An arginine in a strand of the target, the DNA mismatch repair protein MutT from Streptosporangiales, lay against both helices of a 68-residue minibinder. From there the site extended across neighbouring strands and loops, where the binder's tail rested. Structures and effects alike were computed, by comparing predicted interfaces, and none was measured.

Target sequence: MTRHFTASAVILADDHVLLLNSAKGDGWIYPGGHVEPGEDLAQAALREVREEVGLRVELIAERRFSHPRIEEVLLPFTIMDVAVSDNRIGRHRHLDAVYAARPLTTNVVLDAAEAQGYRWVPVDEVASLPVPAELPDLIAAVAEYAASITS

Starting binder: NAKKYQKKMLKALKKEIADLKKKLKELRKNAKGGETEEKIEDAEEQLKDAQRDYQVVLEGKGVPRIPD

Predicted structure:
Amino acid sequence: MTRHFTASAVILADDHVLLLNSAKGDGWIYPGGHVEPGEDLAQAALREVREEVGLRVELIAERRFSHPRIEEVLLPFTIMDVAVSDNRIGRHRHLDAVYAARPLTTNVVLDAAEAQGYRWVPVDEVASLPVPAELPDLIAAVAEYAASITS
Amino acid sequence: NAKKYQKKMLKALKKEIADLKKKLKELRKNAKGGETEEKIEDAEEQLKDAQRDYQVVLEGKGVPRIPD
Repeated sequence: MTRHFTASAVILADDHVLLLNSAKGDGWIYPGGHVEPGEDLAQAALREVREEVGLRVELIAERRFSHPRIEEVLLPFTIMDVAVSDNRIGRHRHLDAVYAARPLTTNVVLDAAEAQGYRWVPVDEVASLPVPAELPDLIAAVAEYAASITS
Repeated sequence: NAKKYQKKMLKALKKEIADLKKKLKELRKNAKGGETEEKIEDAEEQLKDAQRDYQVVLEGKGVPRIPD
């Protein structure tokens, strides 16, 4: 089965996460999308956030290795192999690179082609929305990680 | 609301599962060579994923992931 890399951002502010409602209104998820030719995963996450919600964000990640001859790409919190349901091309799977992020700007401007709405949702209320089954636990884990490396 | 979307999703998933089962039956009936075997494996994985989504939605534990 074909697998595509996607890069996504769990954008956190004051115990809230930014979620988007799909264009059909049948589910909520964080911003993200396919990695384009010539980008790394971090670049793709930042681009998708700007395109979908119009925000500048800072990625929250530990740095593990530094060398004068290497530009380090910030690591995502995790990469997940997830099943997706797609009306256009049928069922397939994504390798979704999920970044922790914080907003640097606050004015959300939705791309209406991608989403019909957005909400800043308390992390402990994510399960109250129609979300993928793993999303509440994933977002809680990302929030804990982000808190652990920002003092 | 949540119950309205749950009923719609279960109906769509039930149809998708039935369609995948039919596709697999035809693929297995006519199986010859590696290309057909790859199609069988892909359809089997799609069926497993659809059945998992059906159970998740039925149990009220979530909704399927839908790409942009």

Each variant was made from the best design so far, called the reference, and compared with it. Edits always refer to the binder.

The first variant was D42N/R65S. Asp42 in helix 2 hydrogen-bonded to the backbone of target Met1, while Arg65 in the tail lay against target Ile29, Val82 and Pro132, hydrogen-bonded to Tyr30 and Ser85, and formed salt bridges with Asp96 and Glu134. The pair was predicted to be highly detrimental to binding. No reliable pose emerged, plausibly because serine has neither arginine's reach nor its charge.

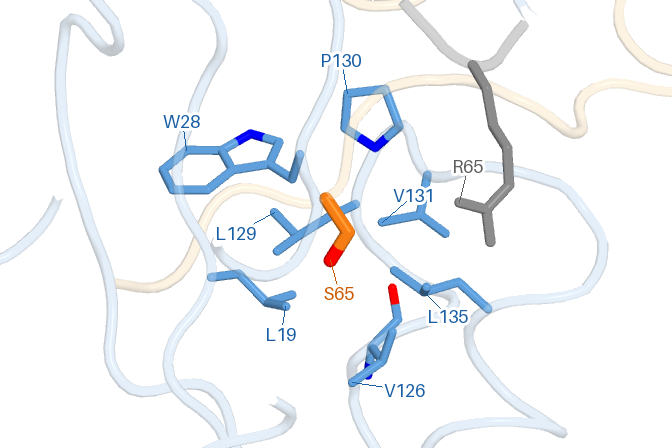
R65S overlaid on the reference pose near target Trp28, Leu129 and Pro130, with old side chains gray, new ones orange and target residues blue. Throughout, dashed lines are the polar contacts of just the one model drawn; the text counts only contacts that most of the models share.

E16I/E45Y replaced two acids: Glu16 in helix 1, paired with target Arg91, and Glu45 in helix 2, which touched target Met1 and paired with Arg3. Modelled binding dropped sharply. The binder could not be placed with confidence, perhaps because neither new side chain could balance an arginine's charge.

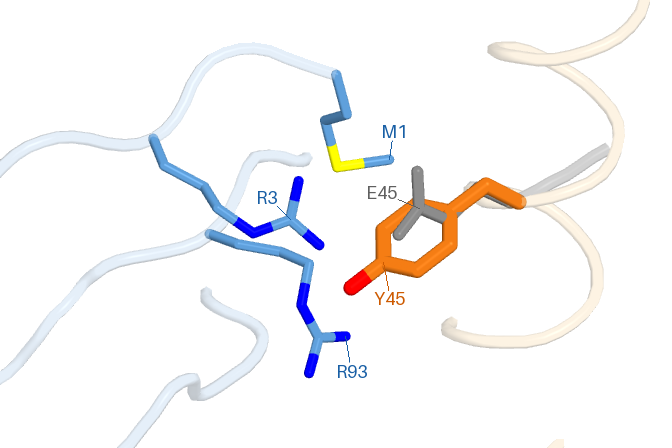
E45Y overlaid on the reference pose, with target Met1, Arg3 and Arg93.

Q46R/R65S again replaced the tail arginine, along with Gln46 in helix 2, which touched target Met1 and Arg91 and hydrogen-bonded to the latter's backbone. Predicted recognition of the target was much poorer. The pose was uncertain. R65S was a shared suspect with the first variant, though a new positive charge beside target Arg91 could also have hurt.

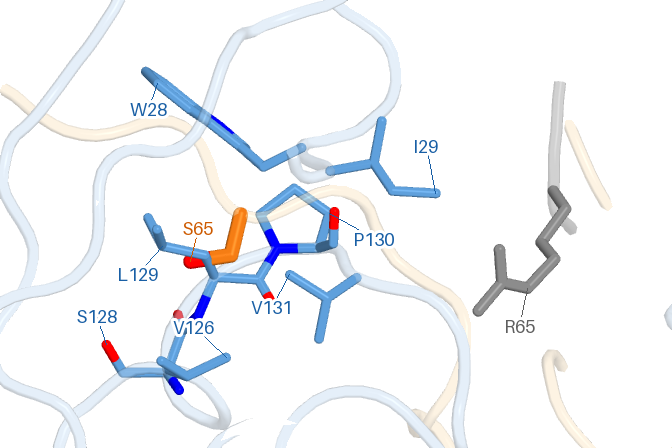
R65S overlaid on the reference pose, with target Trp28, Ile29 and Pro130.

E16R/V56N/R65K altered the Glu16 and Arg65 salt bridges, plus Val56 in helix 2, which grazed target Ala133. These edits were predicted to harm binding severely. No dependable pose was found. Arginine at 16 may have repelled target Arg91, and lysine at 65, though positive, offers fewer hydrogen bonds than arginine.

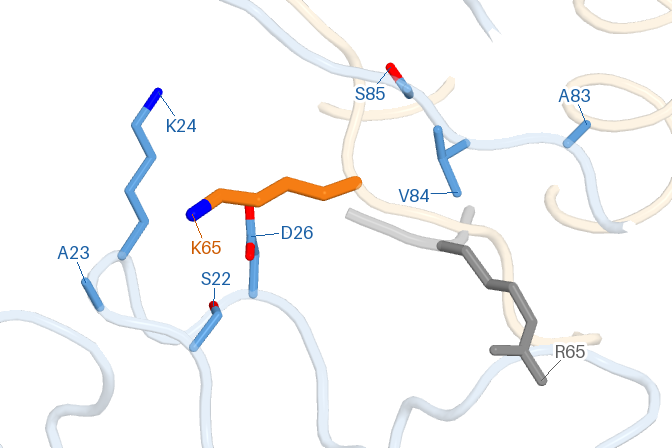
R65K overlaid on the reference pose, with target Ser22, Asp26 and Val84.

K61I/P64S/I66P changed tail residues with only glancing contacts: Lys61 with target Ala133, Pro64 with Ser85, and Ile66 with Asp26 and Ser85. Computed binding fell steeply. The binder had no settled placement. Those light contacts hardly explained this, but moving a proline from one side of binder Arg65 to the other may have reshaped the tail.

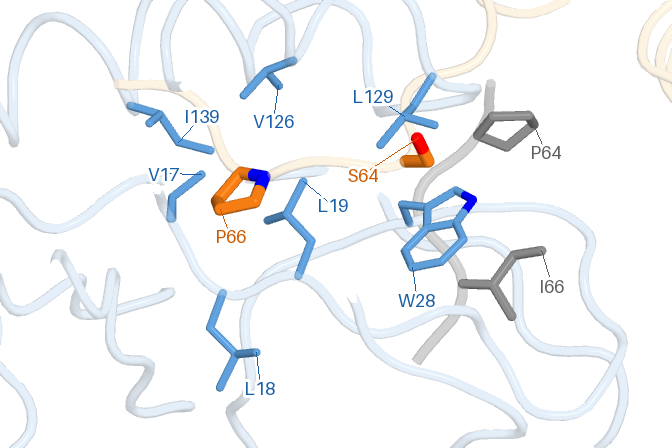
I66P and P64S overlaid on the reference pose, with target Leu19, Trp28 and Leu129.

A2K/D68N edited both ends of the binder. Ala2 had no consistent contact, and the terminal Asp68 sat near target Glu48, Glu52 and Glu114. Predicted recognition was better, and this variant became the reference. Asn68 hydrogen-bonded to the backbone of target Tyr30 and Gly32, while Lys2 brushed Ser128. Removing a negative charge from an acidic neighbourhood was the likelier cause, although the edits were not separated.

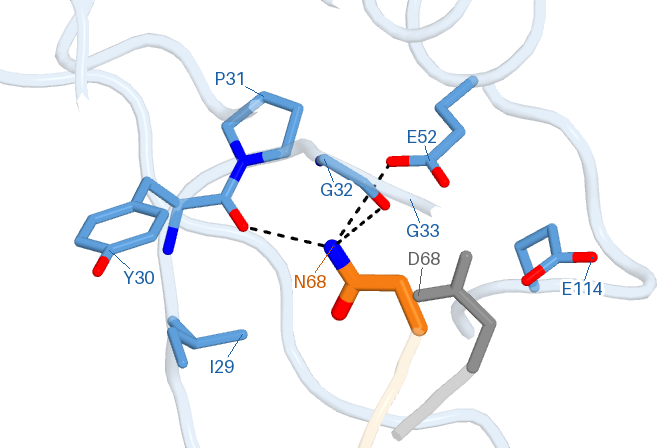
D68N with target Tyr30, Gly32, Glu52 and Glu114.

In E45L/D49Y/P64K, Glu45 had been paired with target Arg3 and Arg93, Asp49 in helix 2 had touched Ala83 and paired with Arg93, and Pro64 had grazed Ser85. The combination was predicted to be strongly detrimental. It gave no trustworthy pose, possibly because target Arg93 lost both acidic partners at once.

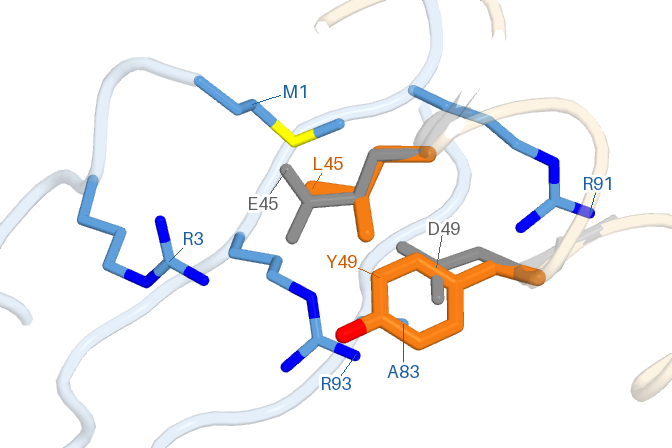
D49Y and E45L overlaid on the reference pose, with target Arg3, Ala83 and Arg93.

D53E/V63F enlarged two side chains. Asp53 in helix 2 formed a salt bridge with target Arg91, and Val63 in the tail rested on target Pro130 and Val131, with a backbone hydrogen bond to the latter. Binding rose in the model, and both edits were carried forward. The new residues kept the same partners. Elsewhere, binder Lys2, Tyr5 and Asp49 gained contacts, while Glu16, Glu45 and Ala50 lost some. Phenylalanine may have covered the nonpolar patch more fully, and glutamate may have reached the arginine more comfortably.

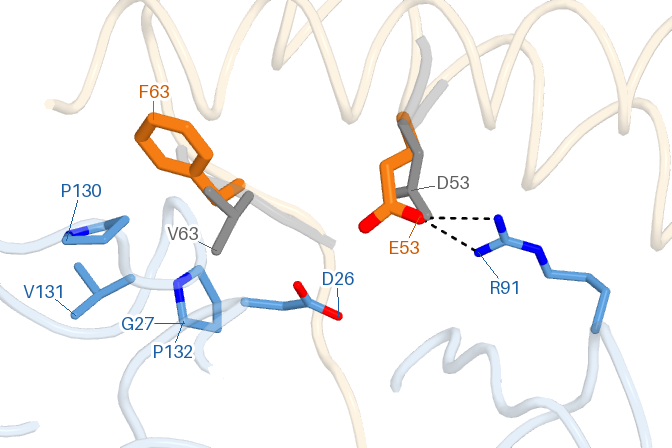
V63F and D53E with target Arg91, Pro130 and Val131.

E16A/E45K edited Glu16, still paired with target Arg91, and Glu45, which rested against target Met1. Recognition was predicted to be far poorer. No convincing pose remained. As with E16I/E45Y, two negative charges had gone from a surface facing arginines, and the lysine may have added repulsion.

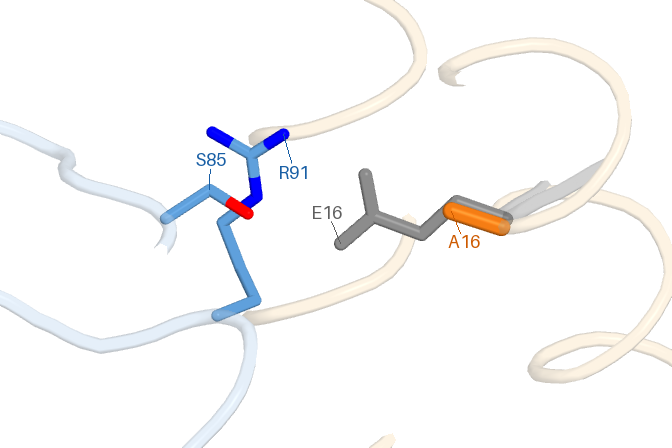
E16A overlaid on the reference pose, with target Ser85 and Arg91.

N1D/Q46M/E53D changed Asn1, which had no regular partner, and two residues bound to target Arg91: Gln46 through a backbone hydrogen bond and Glu53 through a salt bridge. The set was predicted to be detrimental to binding. Asp1 stayed free and Asp53 kept the salt bridge. Met46 still touched target Met1 and Arg91 but lost the hydrogen bond, which may explain the decline, as might the shorter acid.

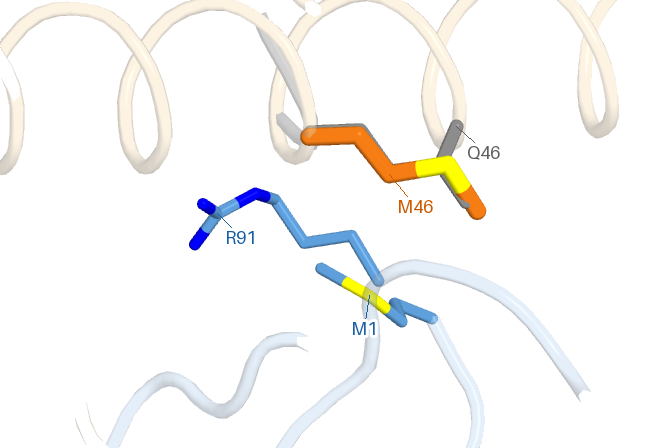
Q46M with target Met1 and Arg91.

Y5R/E45R/N68Q touched three regions. Tyr5 in helix 1 lay against target Gly25, Asp26 and Pro130 and hydrogen-bonded to the Gly25 backbone, Glu45 touched target Met1, and Asn68 hydrogen-bonded to target Gly32 and Glu52. Modelled binding dropped a long way. The placement was unreliable. Arginine at 45, near target Arg3 and Arg93, was one plausible cause among the three edits.

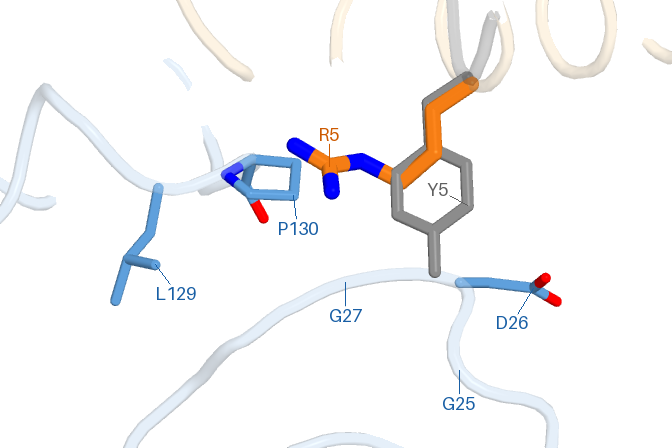
Y5R overlaid on the reference pose, with target Gly25, Asp26 and Pro130.

Y5I/A12K/K48R replaced the same tyrosine, together with Ala12 in helix 1 and Lys48 in helix 2, neither of which held a steady contact. Predicted recognition improved, making this the new reference. Ile5 gave up target Gly25 but kept Asp26 and Pro130, while Lys12 and Arg48 found no lasting partners. Binder Lys8 and Met9 now met target Asp26, and Glu45 regained its bridge to Arg93. The smaller nonpolar residue may have let helix 1 settle closer, though no edit was isolated.

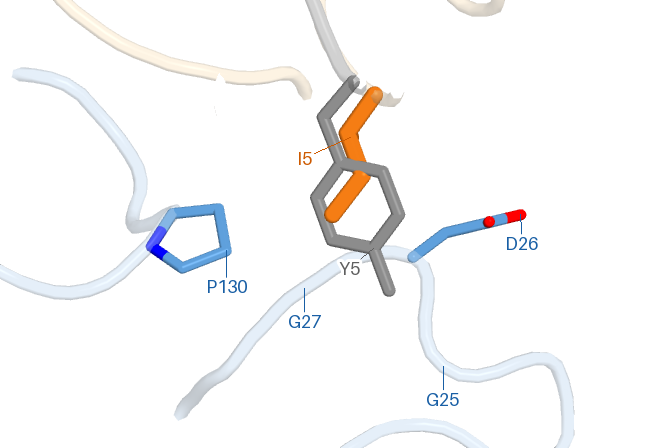
Y5I with target Gly25, Asp26 and Pro130.

A31P/P67I changed Ala31, in the loop between the helices and without stable target contact, and Pro67, which skimmed target Val84, Ser85, Asp86 and His94. The pair was predicted to be neutral for binding and was not kept. Pro31 stayed clear, while Ile67 touched target Asp86 and made backbone hydrogen bonds with Ser85 and Asn87. Lost contacts at binder Glu16, Ile66 and Asn68 may have offset the gains.

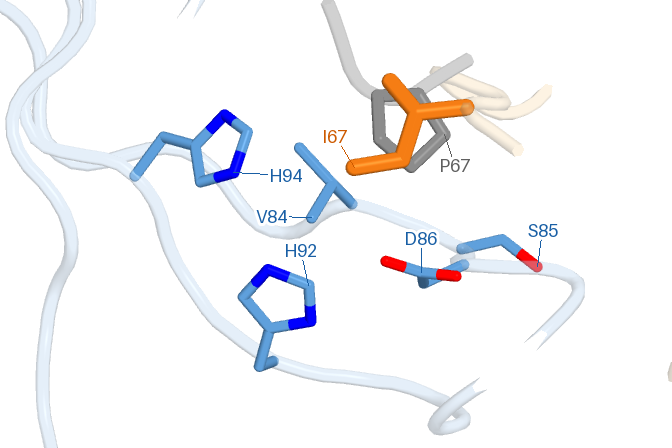
P67I with target Val84, Ser85, Asp86 and His94.

In E16M/A50N/E53M, both glutamates had formed salt bridges with target Arg91, Glu16 had also hydrogen-bonded to Ser85, and Ala50 in helix 2 had brushed Arg91. Computed binding fell heavily. Met16 only skimmed target Ser85, Asp86 and Asn87, and Asn50 and Met53 held no contact. Binder Glu45 picked up target Arg91 but, like Asp42, lost its contact with Met1. One acid apparently could not stand in for two.

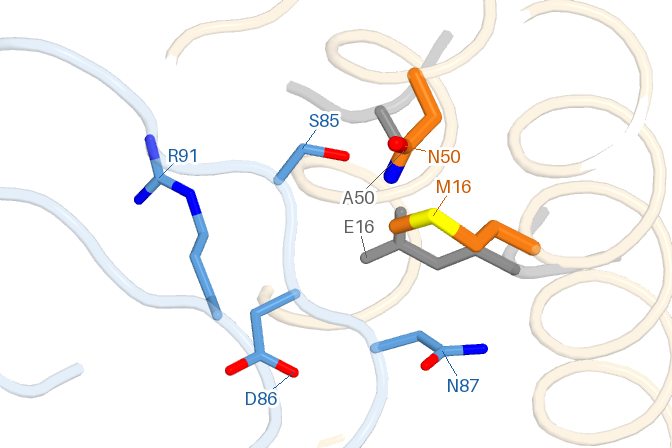
E16M and A50N with target Ser85, Asp86, Asn87 and Arg91.

I5R/F63P/P67Y replaced Ile5, against target Asp26 and Pro130; Phe63, against Pro130 and backbone-bonded to Val131; and the lightly engaged Pro67. Predicted recognition was much poorer. Tyr67 gained target His34, His94 and Ser85, but Arg5 had no steady partner, and binder Lys2 lost target Ala127, Leu129 and Pro130. Pro63 kept its nonpolar contacts but, lacking an amide hydrogen, lost the backbone bond. Losses around target Pro130 probably outweighed the tyrosine's gains.

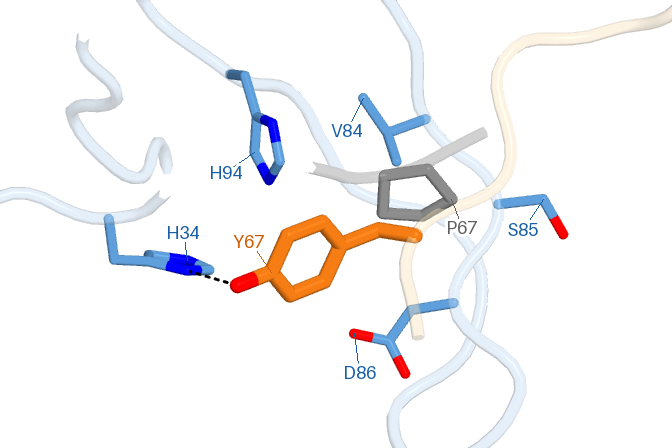
P67Y with target His34, Ser85 and His94.

L58K/P67I altered Leu58 in helix 2, which had no consistent target contact, and again Pro67, lightly against target Val84 to Asp86. These edits were predicted to leave binding about unchanged, and the reference stood. Lys58 stayed free. Ile67 again bonded to the backbone of target Ser85 and Asn87, while binder Glu16 and Ile66 again lost contacts, suggesting an even trade.

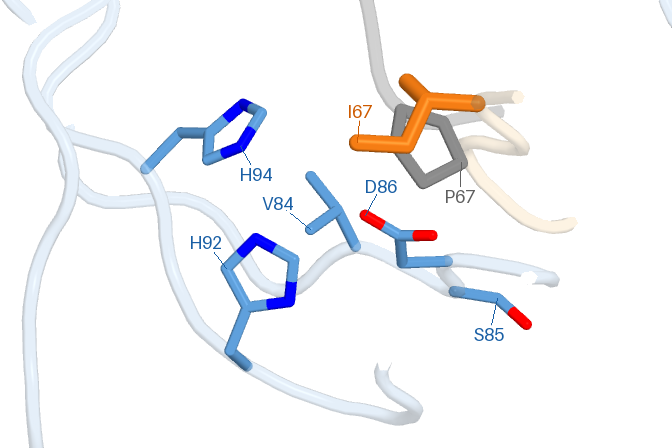
P67I with target Ser85, Asp86, His92 and His94.

K8N/G62Y changed Lys8 in helix 1, salt-bridged to target Asp26, and Gly62 in the tail, which grazed target Val131, Pro132 and Ala133. Binding dropped markedly in the model. No credible pose was obtained. Asparagine could not keep the charge pair, and tyrosine may have been too bulky for the glycine's place.

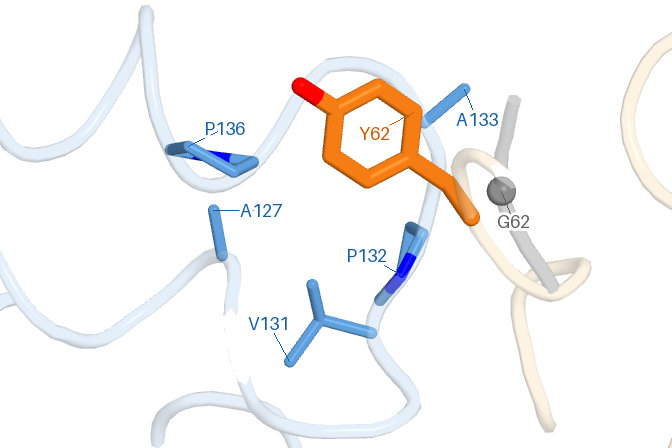
G62Y overlaid on the reference pose, with target Val131, Pro132 and Ala133.

The best design overall was therefore the Y5I/A12K/K48R variant, which also carried A2K/D68N and D53E/V63F. Its interface was confidently modelled, and its predicted binding was far better than the starting binder's.

Final binder: NKKKIQKKMLKKLKKEIADLKKKLKELRKNAKGGETEEKIEDAEEQLRDAQREYQVVLEGKGFPRIPN

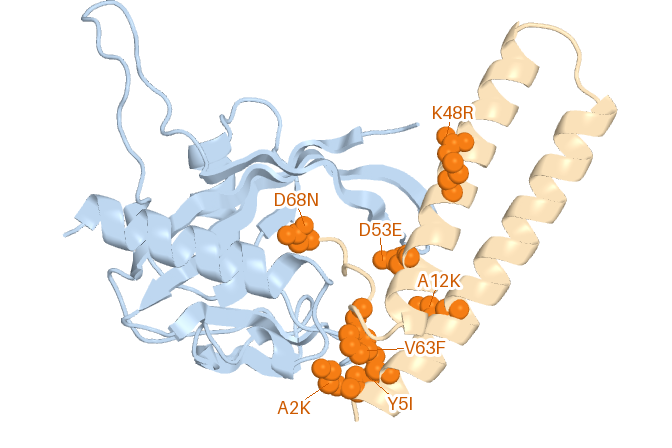
The final complex, with the target pale blue, the binder pale orange and side chains that differ from the start as orange spheres.

Every variant combined edits, so the lessons for single positions remained inferences. The predictions favored acids at binder positions 16, 45, 49 and 53, facing target Arg3, Arg91 and Arg93, with glutamine at 46 to hydrogen-bond to the Arg91 backbone. In the tail, they favored arginine at 65 for target Asp96 and Glu134, phenylalanine at 63 against Pro130 and Val131 with its backbone bond intact, and neutral asparagine at 68 near the target's glutamates. In helix 1, they favored isoleucine at 5 against target Pro130, lysine at 8 for Asp26 and lysine at 2 beside Ala127 to Pro130. Isoleucine at 67 was tolerated without net gain. The changes to avoid, on these predictions, were stripping or reversing the acids that faced the target's arginines, replacing binder Arg65, putting arginine at 5, and adding bulk at 62 or proline at 63 or 66.